The target was a YokE-like PH domain-containing protein from Lachnospiraceae.

Target sequence: MLTEEKLENLILKYDIPYNHNIALARRTTGREWVLPDTLENVKEFEKAEYFYVCFSEQGICIFPALENWNSGEPLVFGWKQITGFEVKKGWFTENDLRLSSGKVRLRLKLVKKMANNSWVRENMIFLDSVNYYRR

Starting minibinder sequence: MKTNEELFEEVMEKVNNEMSEEDVKAILRIAAGVPEDELEAVIADPDRLRAVVRELFDEYIEEEAQ

Backbone model:
Amino acid sequence: MLTEEKLENLILKYDIPYNHNIALARRTTGREWVLPDTLENVKEFEKAEYFYVCFSEQGICIFPALENWNSGEPLVFGWKQITGFEVKKGWFTENDLRLSSGKVRLRLKLVKKMANNSWVRENMIFLDSVNYYRR
Amino acid sequence: MKTNEELFEEVMEKVNNEMSEEDVKAILRIAAGVPEDELEAVIADPDRLRAVVRELFDEYIEEEAQ
Repeated sequence: MLTEEKLENLILKYDIPYNHNIALARRTTGREWVLPDTLENVKEFEKAEYFYVCFSEQGICIFPALENWNSGEPLVFGWKQITGFEVKKGWFTENDLRLSSGKVRLRLKLVKKMANNSWVRENMIFLDSVNYYRR
Repeated sequence: MKTNEELFEEVMEKVNNEMSEEDVKAILRIAAGVPEDELEAVIADPDRLRAVVRELFDEYIEEEAQ
């Protein structure tokens, strides 16, 4: 998995400062996504098991984690483009994220705990405290 | 109000009866740090599975009490 420092550098490319605002996410089994027809890296998103999800005042950036854990190109949603957003508490190690933007439909598990990677828990605590930047 | 033991049994009910094997494997790998080559053995052994989930649960409860 990418280090916290590399993730910070990743989101800086999109003018997003790091402040514990990146979650690790995984694909929910048995739930199909509806992705934009114009997405150039759709195959990477369809095959990815893990994602880095960045929350900010601007909106949500979802980066696919490739097989080598390096990031692919993200899906980017501004808050004004998001038509549905919900984070529900799942069981104790994960939250359930549902996101819609126009015809796009995404479902992810936001990881609350990862062995040997304390930043995952620290970031989810922060994101919960700011309600994922949702207004 | 539910006790911690009641909550843990609800967790085990989800693990055994609601969650897919792939979701259980993901949690064991990610949250518990179970090595990839042990995942099948842990899932196949109810006592091992319960023990691993119990350890995660106890850590979670302790952390939430902070």

All structures and binding outcomes described here were computed rather than measured.

## Variant 1

Changing binder Leu56 to Met left predicted binding essentially unchanged, and the starting design remained the parent sequence. In helix 4, Leu56 lay against target Phe92 and Lys113, whereas methionine retained only Phe92. The salt bridge from binder Arg29 to target Glu49 also disappeared. A flexible hydrophobic side chain of similar size thus appeared acceptable here.

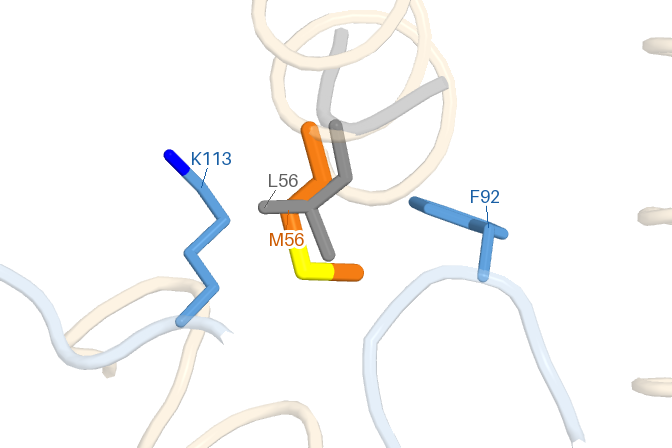
Leu56 to Met beside target Phe92 and Lys113, with the old side chain in gray, the new one in orange and target residues in blue. Here and below, any dashes link polar atoms that lie close in one sampled model; the text counts only contacts that most of the models share.

## Variant 2

With Met19 to Phe and Asp23 to Thr, the binder ranked worse than the parent sequence. Loop residue 19 stayed against target Trp91. In helix 2, Asp23 had formed a salt bridge with target Arg26 and a hydrogen bond to target Thr29, but threonine only grazed the arginine. The missing charge pair was a plausible cause, although the changes were not separated here.

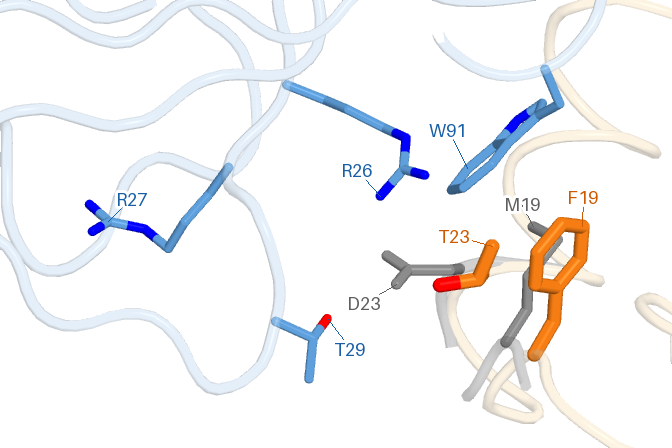
Asp23 to Thr and Met19 to Phe, with target Arg26, Thr29 and Trp91.

## Variant 3

A binder carrying Lys14 to Met and Leu56 to Trp was predicted to bind much more weakly. Previously, Lys14 in helix 1 had brushed target Trp91, and Leu56 had rested on target Phe92 and Lys113. The variant could not be placed reliably on the target, so crowding by the bulky tryptophan remained a conjecture.

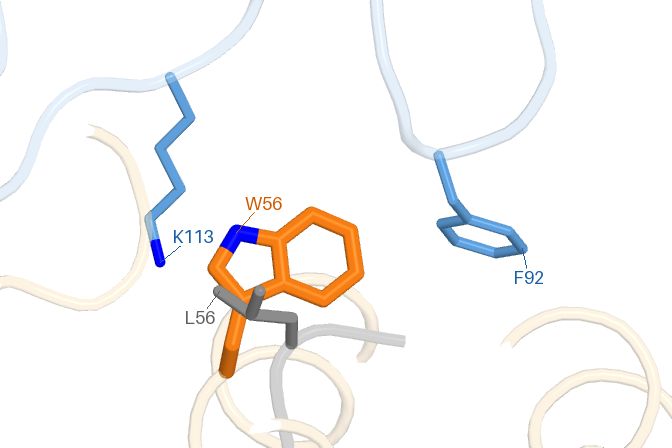
Leu56 to Trp, with target Phe92 and Lys113.

## Variant 4

Lys14 to Glu together with Glu21 to Asp improved predicted binding, and this variant became the parent sequence. Where lysine had scarcely reached target Trp91, binder Glu14 lay against it and formed a hydrogen bond, as a carboxylate can with an indole NH. Residue 21 in helix 2 had no stable target contact in either form. Binder Leu56 also gained target Thr93, and binder Glu63 added a backbone hydrogen bond to target Arg121. The contacts pointed to Glu14, but its effect was not isolated.

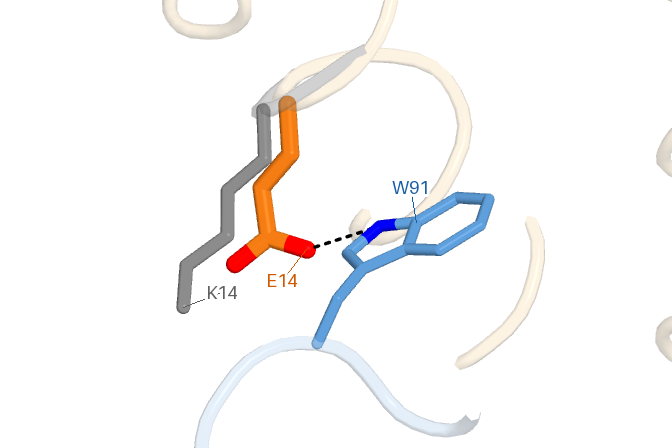
Lys14 to Glu, with target Trp91.

## Variant 5

Combining Ser20 to Ala, Ile30 to Phe and Glu59 to Asp greatly reduced predicted binding. Alanine removed the binder loop's hydrogen bond to target Thr29, and the shorter Asp59 in helix 4 lost the salt bridge to target Lys113. In helix 2, Phe30 kept target Tyr50, Met114 and the backbone hydrogen bond with Ala115, while exchanging target Val111 for Trp69. The lost polar bonds, a poorer fit of the ring, or both could have been responsible.

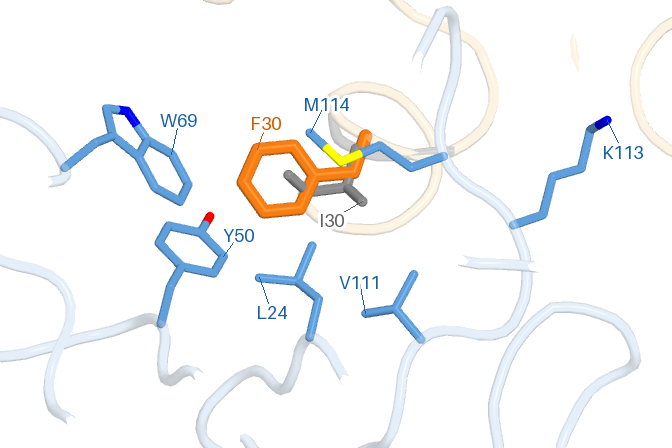
Ile30 to Phe, with target Tyr50, Trp69, Val111 and Met114.

## Variant 6

Arg29 to Phe, in binder helix 2, ranked level with the parent sequence and was not adopted. The salt bridge to target Glu49 gave way to packing against target Tyr50 and Trp69. Binder Asp23 also gained a hydrogen bond to the backbone of target Thr29, and binder Ile30 reached target Leu24. Either the salt bridge contributed little or the new contacts offset its loss.

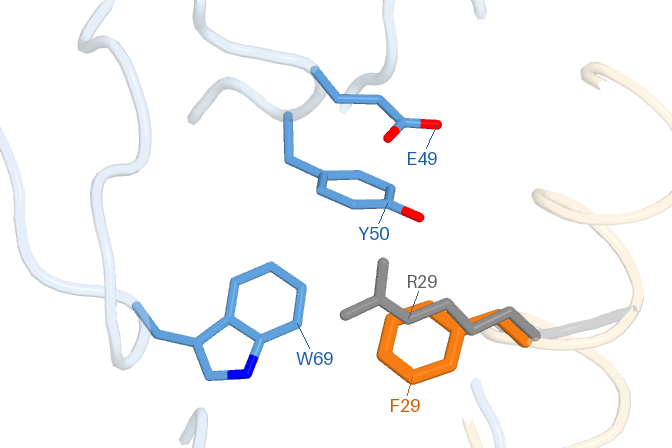
Arg29 to Phe, with target Glu49, Tyr50 and Trp69.

## Variant 7

The variant with Val15 to Gly, Ala26 to Asp and Leu56 to Tyr ranked far worse. In the parent sequence, Val15 touched target Trp91, Ala26 met target Arg26, and Leu56 sat among target Phe92, Thr93 and Lys113. No dependable model of the new complex emerged. Glycine may have destabilized helix 1, aspartate may have buried a charge, or tyrosine may have been too large.

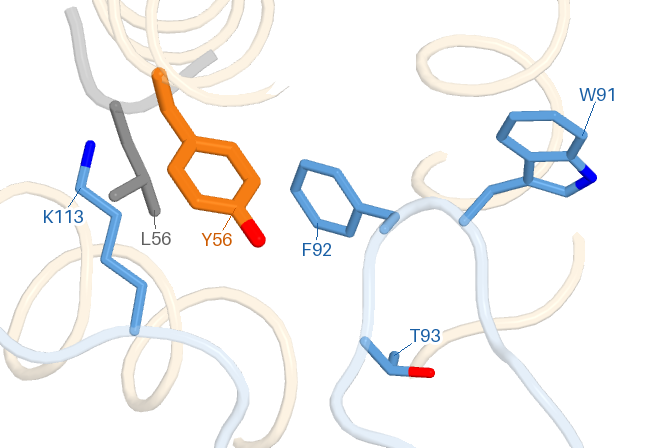
Leu56 to Tyr, with target Trp91, Phe92, Thr93 and Lys113.

## Variant 8

When Glu38 to Asp accompanied Leu56 to Tyr, predicted binding fell sharply. The binder's placement was again uncertain. Because Glu38 in helix 3 had no persistent target contact and its replacement was conservative, Tyr56 was the likelier cause. Given the tolerance of methionine, the space beside target Phe92 seemed to suit an aliphatic chain better than a large ring.

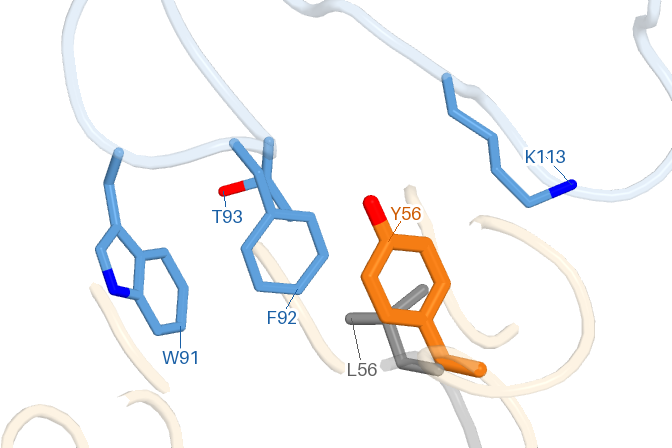
Leu56 to Tyr in this variant, beside target Trp91, Phe92, Thr93 and Lys113.

## Variant 9

With Asp23 to Asn and Glu59 to Ile, the binder was predicted to bind far more weakly. Asn23 made a hydrogen bond to target Arg26 in place of the salt bridge and no longer held target Thr29. Ile59 only skimmed target Lys113, the glutamate's former partner. Binder Ser20 also lost its bond to target Thr29. The result suggested that the target's basic residues needed acidic partners, without showing which pair mattered more.

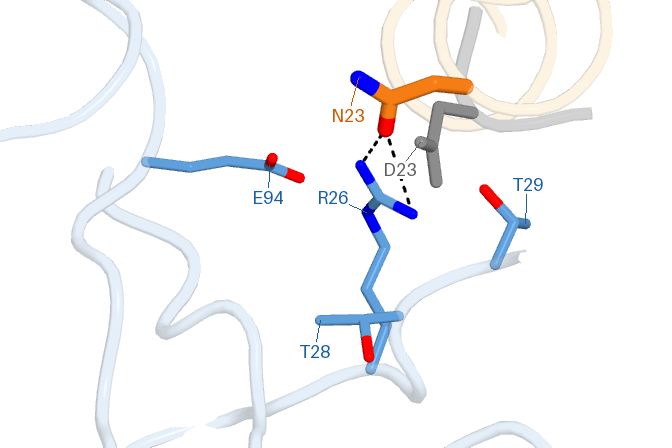
Asp23 to Asn, with target Arg26, Thr28, Thr29 and Glu94.

## Variant 10

Arg29 to Ile, Ala31 to Phe and Glu59 to Asp together produced a large drop in predicted binding. The salt bridges to target Glu49 and Lys113 were both lost. In helix 2, Phe31 added target Glu94 and Val111 to the alanine's contacts with Thr93 and Lys113, but binder Ile27 lost target Glu94 and contacts with target Thr29 thinned. The larger ring may have displaced its neighbors, though its share of the loss was unresolved.

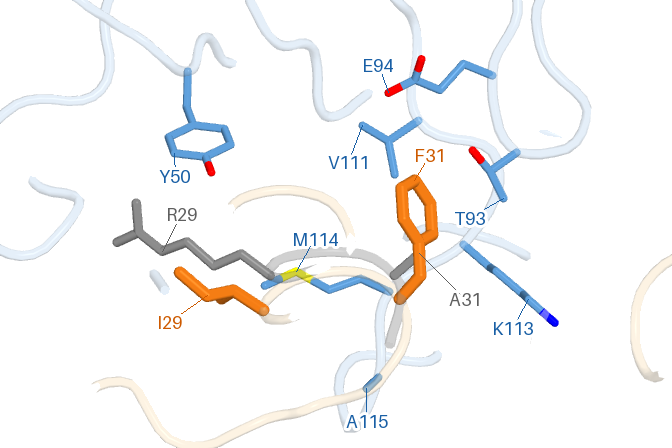
Ala31 to Phe and Arg29 to Ile, with target Tyr50, Thr93, Glu94, Val111 and Lys113.

## Variant 11

A binder with Val15 to Ala, Glu22 to Gly and Arg29 to Phe was predicted to bind more tightly and became the parent sequence. Ala15 still met target Trp91, Gly22 largely withdrew from target Thr29, and Phe29 gave up target Glu49 while only brushing target Tyr50. New hydrogen bonds ran from the backbone of binder Val11 to target Trp91, and from binder Asp23 and Tyr60 to the target backbone at Thr29 and Phe92, respectively. Since Arg29 to Phe alone had been neutral, the smaller side chains may have helped the binder settle.

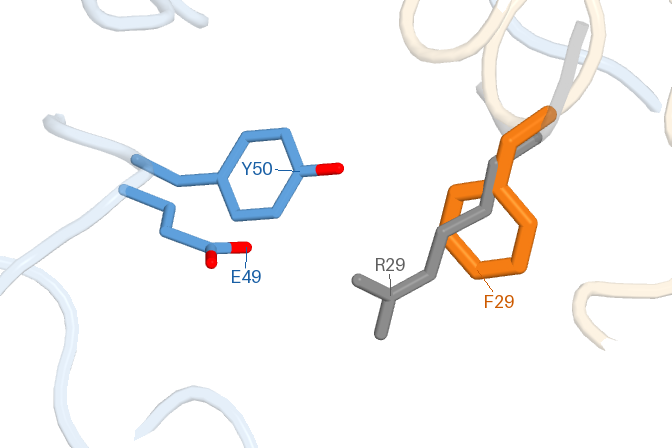
Arg29 to Phe, with target Glu49 and Tyr50.

## Variant 12

Ile27 to Ser and Tyr60 to Ile left predicted binding about the same, and neither was kept. In helix 2, Ser27 retained target Trp91 and traded contact with target Glu94 for a hydrogen bond to Thr93. In helix 4, Ile60 lost the tyrosine's hydrogen bonds to target Phe92 and Lys112 but nestled against target Phe92, Thr93 and Lys113. Binder Glu64 gained a salt bridge to target Arg121, so gains and losses may have balanced.

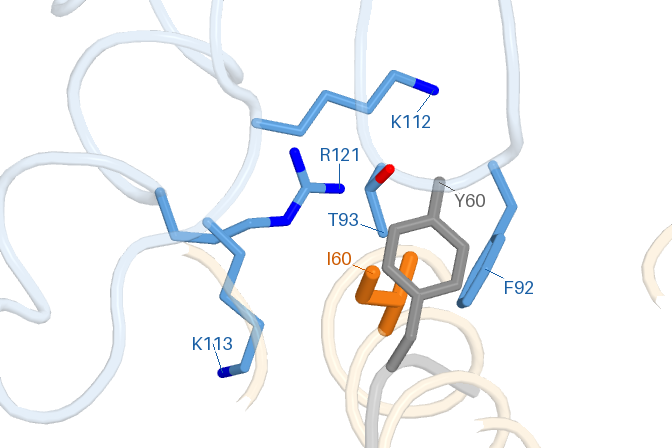
Tyr60 to Ile, with target Phe92, Thr93, Lys112 and Lys113.

## Variant 13

Changing Ser20 to Asn made no appreciable difference to predicted binding, and the parent sequence stood. Either residue in this binder loop formed a hydrogen bond to target Thr29, suggesting that both small polar side chains could serve.

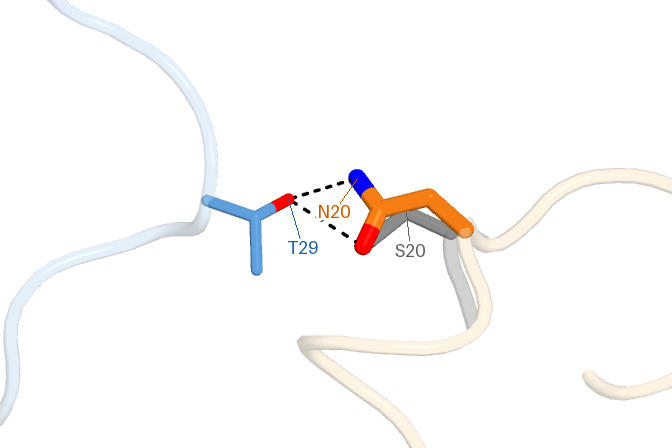
Ser20 to Asn, with target Thr29.

## Variant 14

Pairing Asp23 to Tyr with Ala26 to Ile gave a binder that ranked much worse. Tyrosine made only glancing contacts, forfeiting the salt bridge to target Arg26 and the hydrogen bonds to target Thr29. Binder Ile26 kept target Arg26 and added Tyr50, but binder Val11 lost its hydrogen bond to target Trp91, and binder Met19 and Ser20 lost their partners. The added bulk may have compounded the loss of charge.

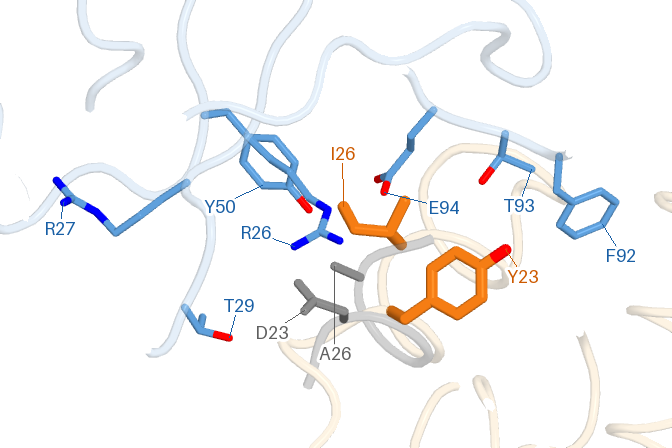
Asp23 to Tyr and Ala26 to Ile, with target Arg26, Thr29, Tyr50 and Glu94.

## Variant 15

The single change Val11 to Ala, in helix 1, improved predicted binding and was carried into the parent sequence. Alanine preserved the packing against target Trp91 and Phe92 and the backbone hydrogen bond to Trp91. Binder Val53 gained target Phe92, while binder Tyr60 lost its hydrogen bonds to target Phe92 and Lys112. A smaller side chain may have accommodated the target's rings better, but the contacts did not clearly explain the gain.

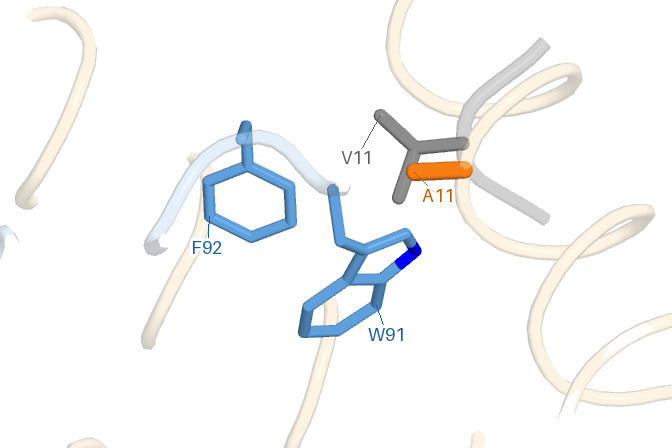
Val11 to Ala, with target Trp91 and Phe92.

## Variant 16

On its own, Asp23 to Thr reduced predicted binding. Binder Thr23 kept a hydrogen bond to target Thr29 but lost the bond to that residue's backbone, the salt bridge to target Arg26 and the packing against both. This isolated the value of Asp23, which probably lay in a carboxylate able to engage both target residues at once.

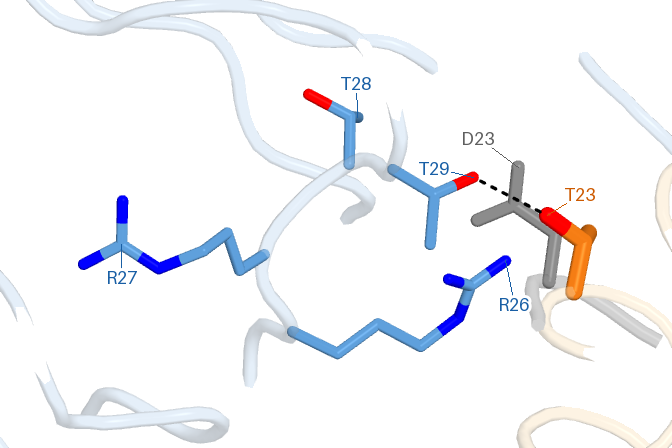
Asp23 to Thr, with target Arg26, Arg27, Thr28 and Thr29.

## Variant 17

With Glu14 to Asp, Met19 to Ile and Glu59 to Lys, the binder was predicted to bind more weakly. Residues 14 and 19 both remained against target Trp91. Binder Lys59, however, lost the salt bridge to target Lys113 and found no lasting partner, although binder Ala31 gained contact with Lys113. Placing like charges near each other was the most plausible cause, though it was not tested alone.

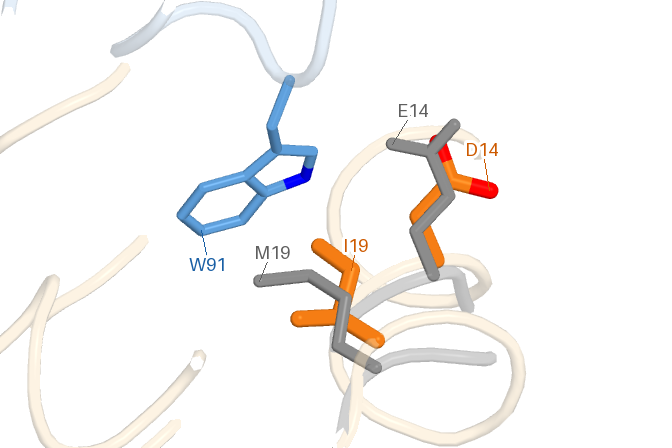
Glu14 to Asp and Met19 to Ile, with target Trp91.

## Variant 18

The combination of Ala32 to Glu, Leu56 to Pro and Phe57 to Val ranked far worse than the parent sequence. Binder residue 32, formerly just touching target Ala115, formed a salt bridge to target Lys113, and Val57 kept target Phe92. Pro56 retained only faint contact with target Phe92 and Thr93 in place of the leucine's broad packing. Helix 1 also appeared to shift, as Ala11 lost its target contacts while Ala15 and Glu18 gained some. Proline, which lacks a backbone NH, may have distorted helix 4.

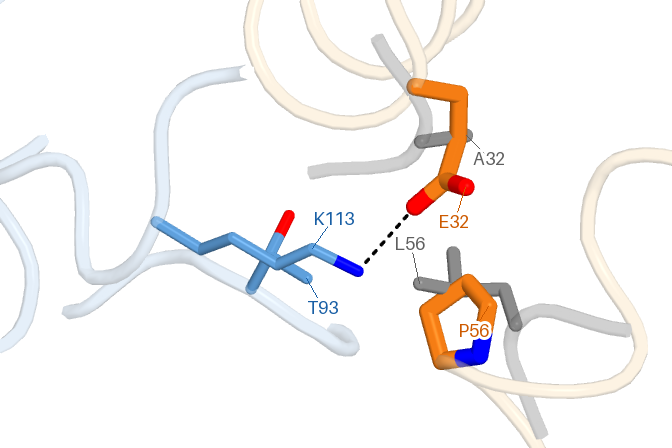
Leu56 to Pro and Ala32 to Glu beside target Thr93 and Lys113, with the parent binder superimposed on the new pose.

## The resulting design

Variant 15 was the best design overall, ranking far better than the start, with a confidently predicted interface. It carried Val11 to Ala, Lys14 to Glu, Val15 to Ala, Glu21 to Asp, Glu22 to Gly and Arg29 to Phe.

Final sequence: MKTNEELFEEAMEEANNEMSDGDVKAILFIAAGVPEDELEAVIADPDRLRAVVRELFDEYIEEEAQ

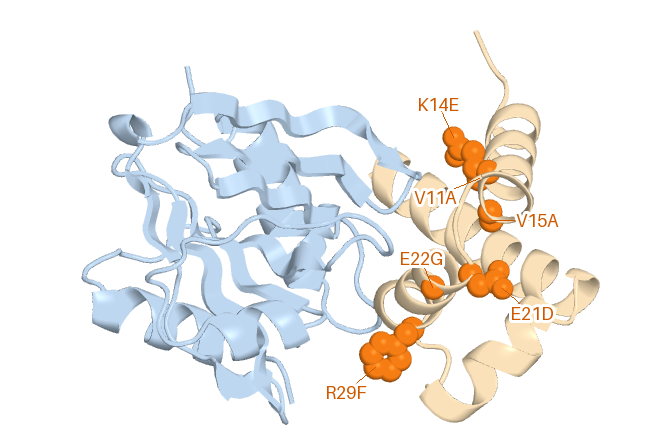
The final complex, with the target in pale blue, the binder in pale orange and side chains that differ from the start as orange spheres.

The predictions favored a close-fitting, largely hydrophobic surface around target Trp91 and Phe92, supplied by binder Ala11, Met19, Ile27, Val53, Leu56, Phe57 and Tyr60, with Glu14 alongside. Alanine was preferred to valine at position 11, and leucine or methionine suited position 56. Binder Ile30 covered another patch formed by target Leu24, Tyr50, Val111 and Met114.

They also favored acidic side chains opposite the target's basic ones. The evidence was strongest for binder Asp23 facing target Arg26 and Thr29. Support for Glu59 facing target Lys113 came only from combined changes, while Glu63 and Glu64, which paired with target Arg121, were never varied. Binder positions 20 and 29 tolerated substitution, as did 27 and 60 when changed together.

The designs disfavored by the predictions were those that replaced Asp23, shortened, neutralized or reversed the charge of Glu59, or put a large aromatic residue or proline at position 56. Larger side chains at binder positions 26, 30 and 31 also appeared only in much worse-ranking variants, although always alongside other changes.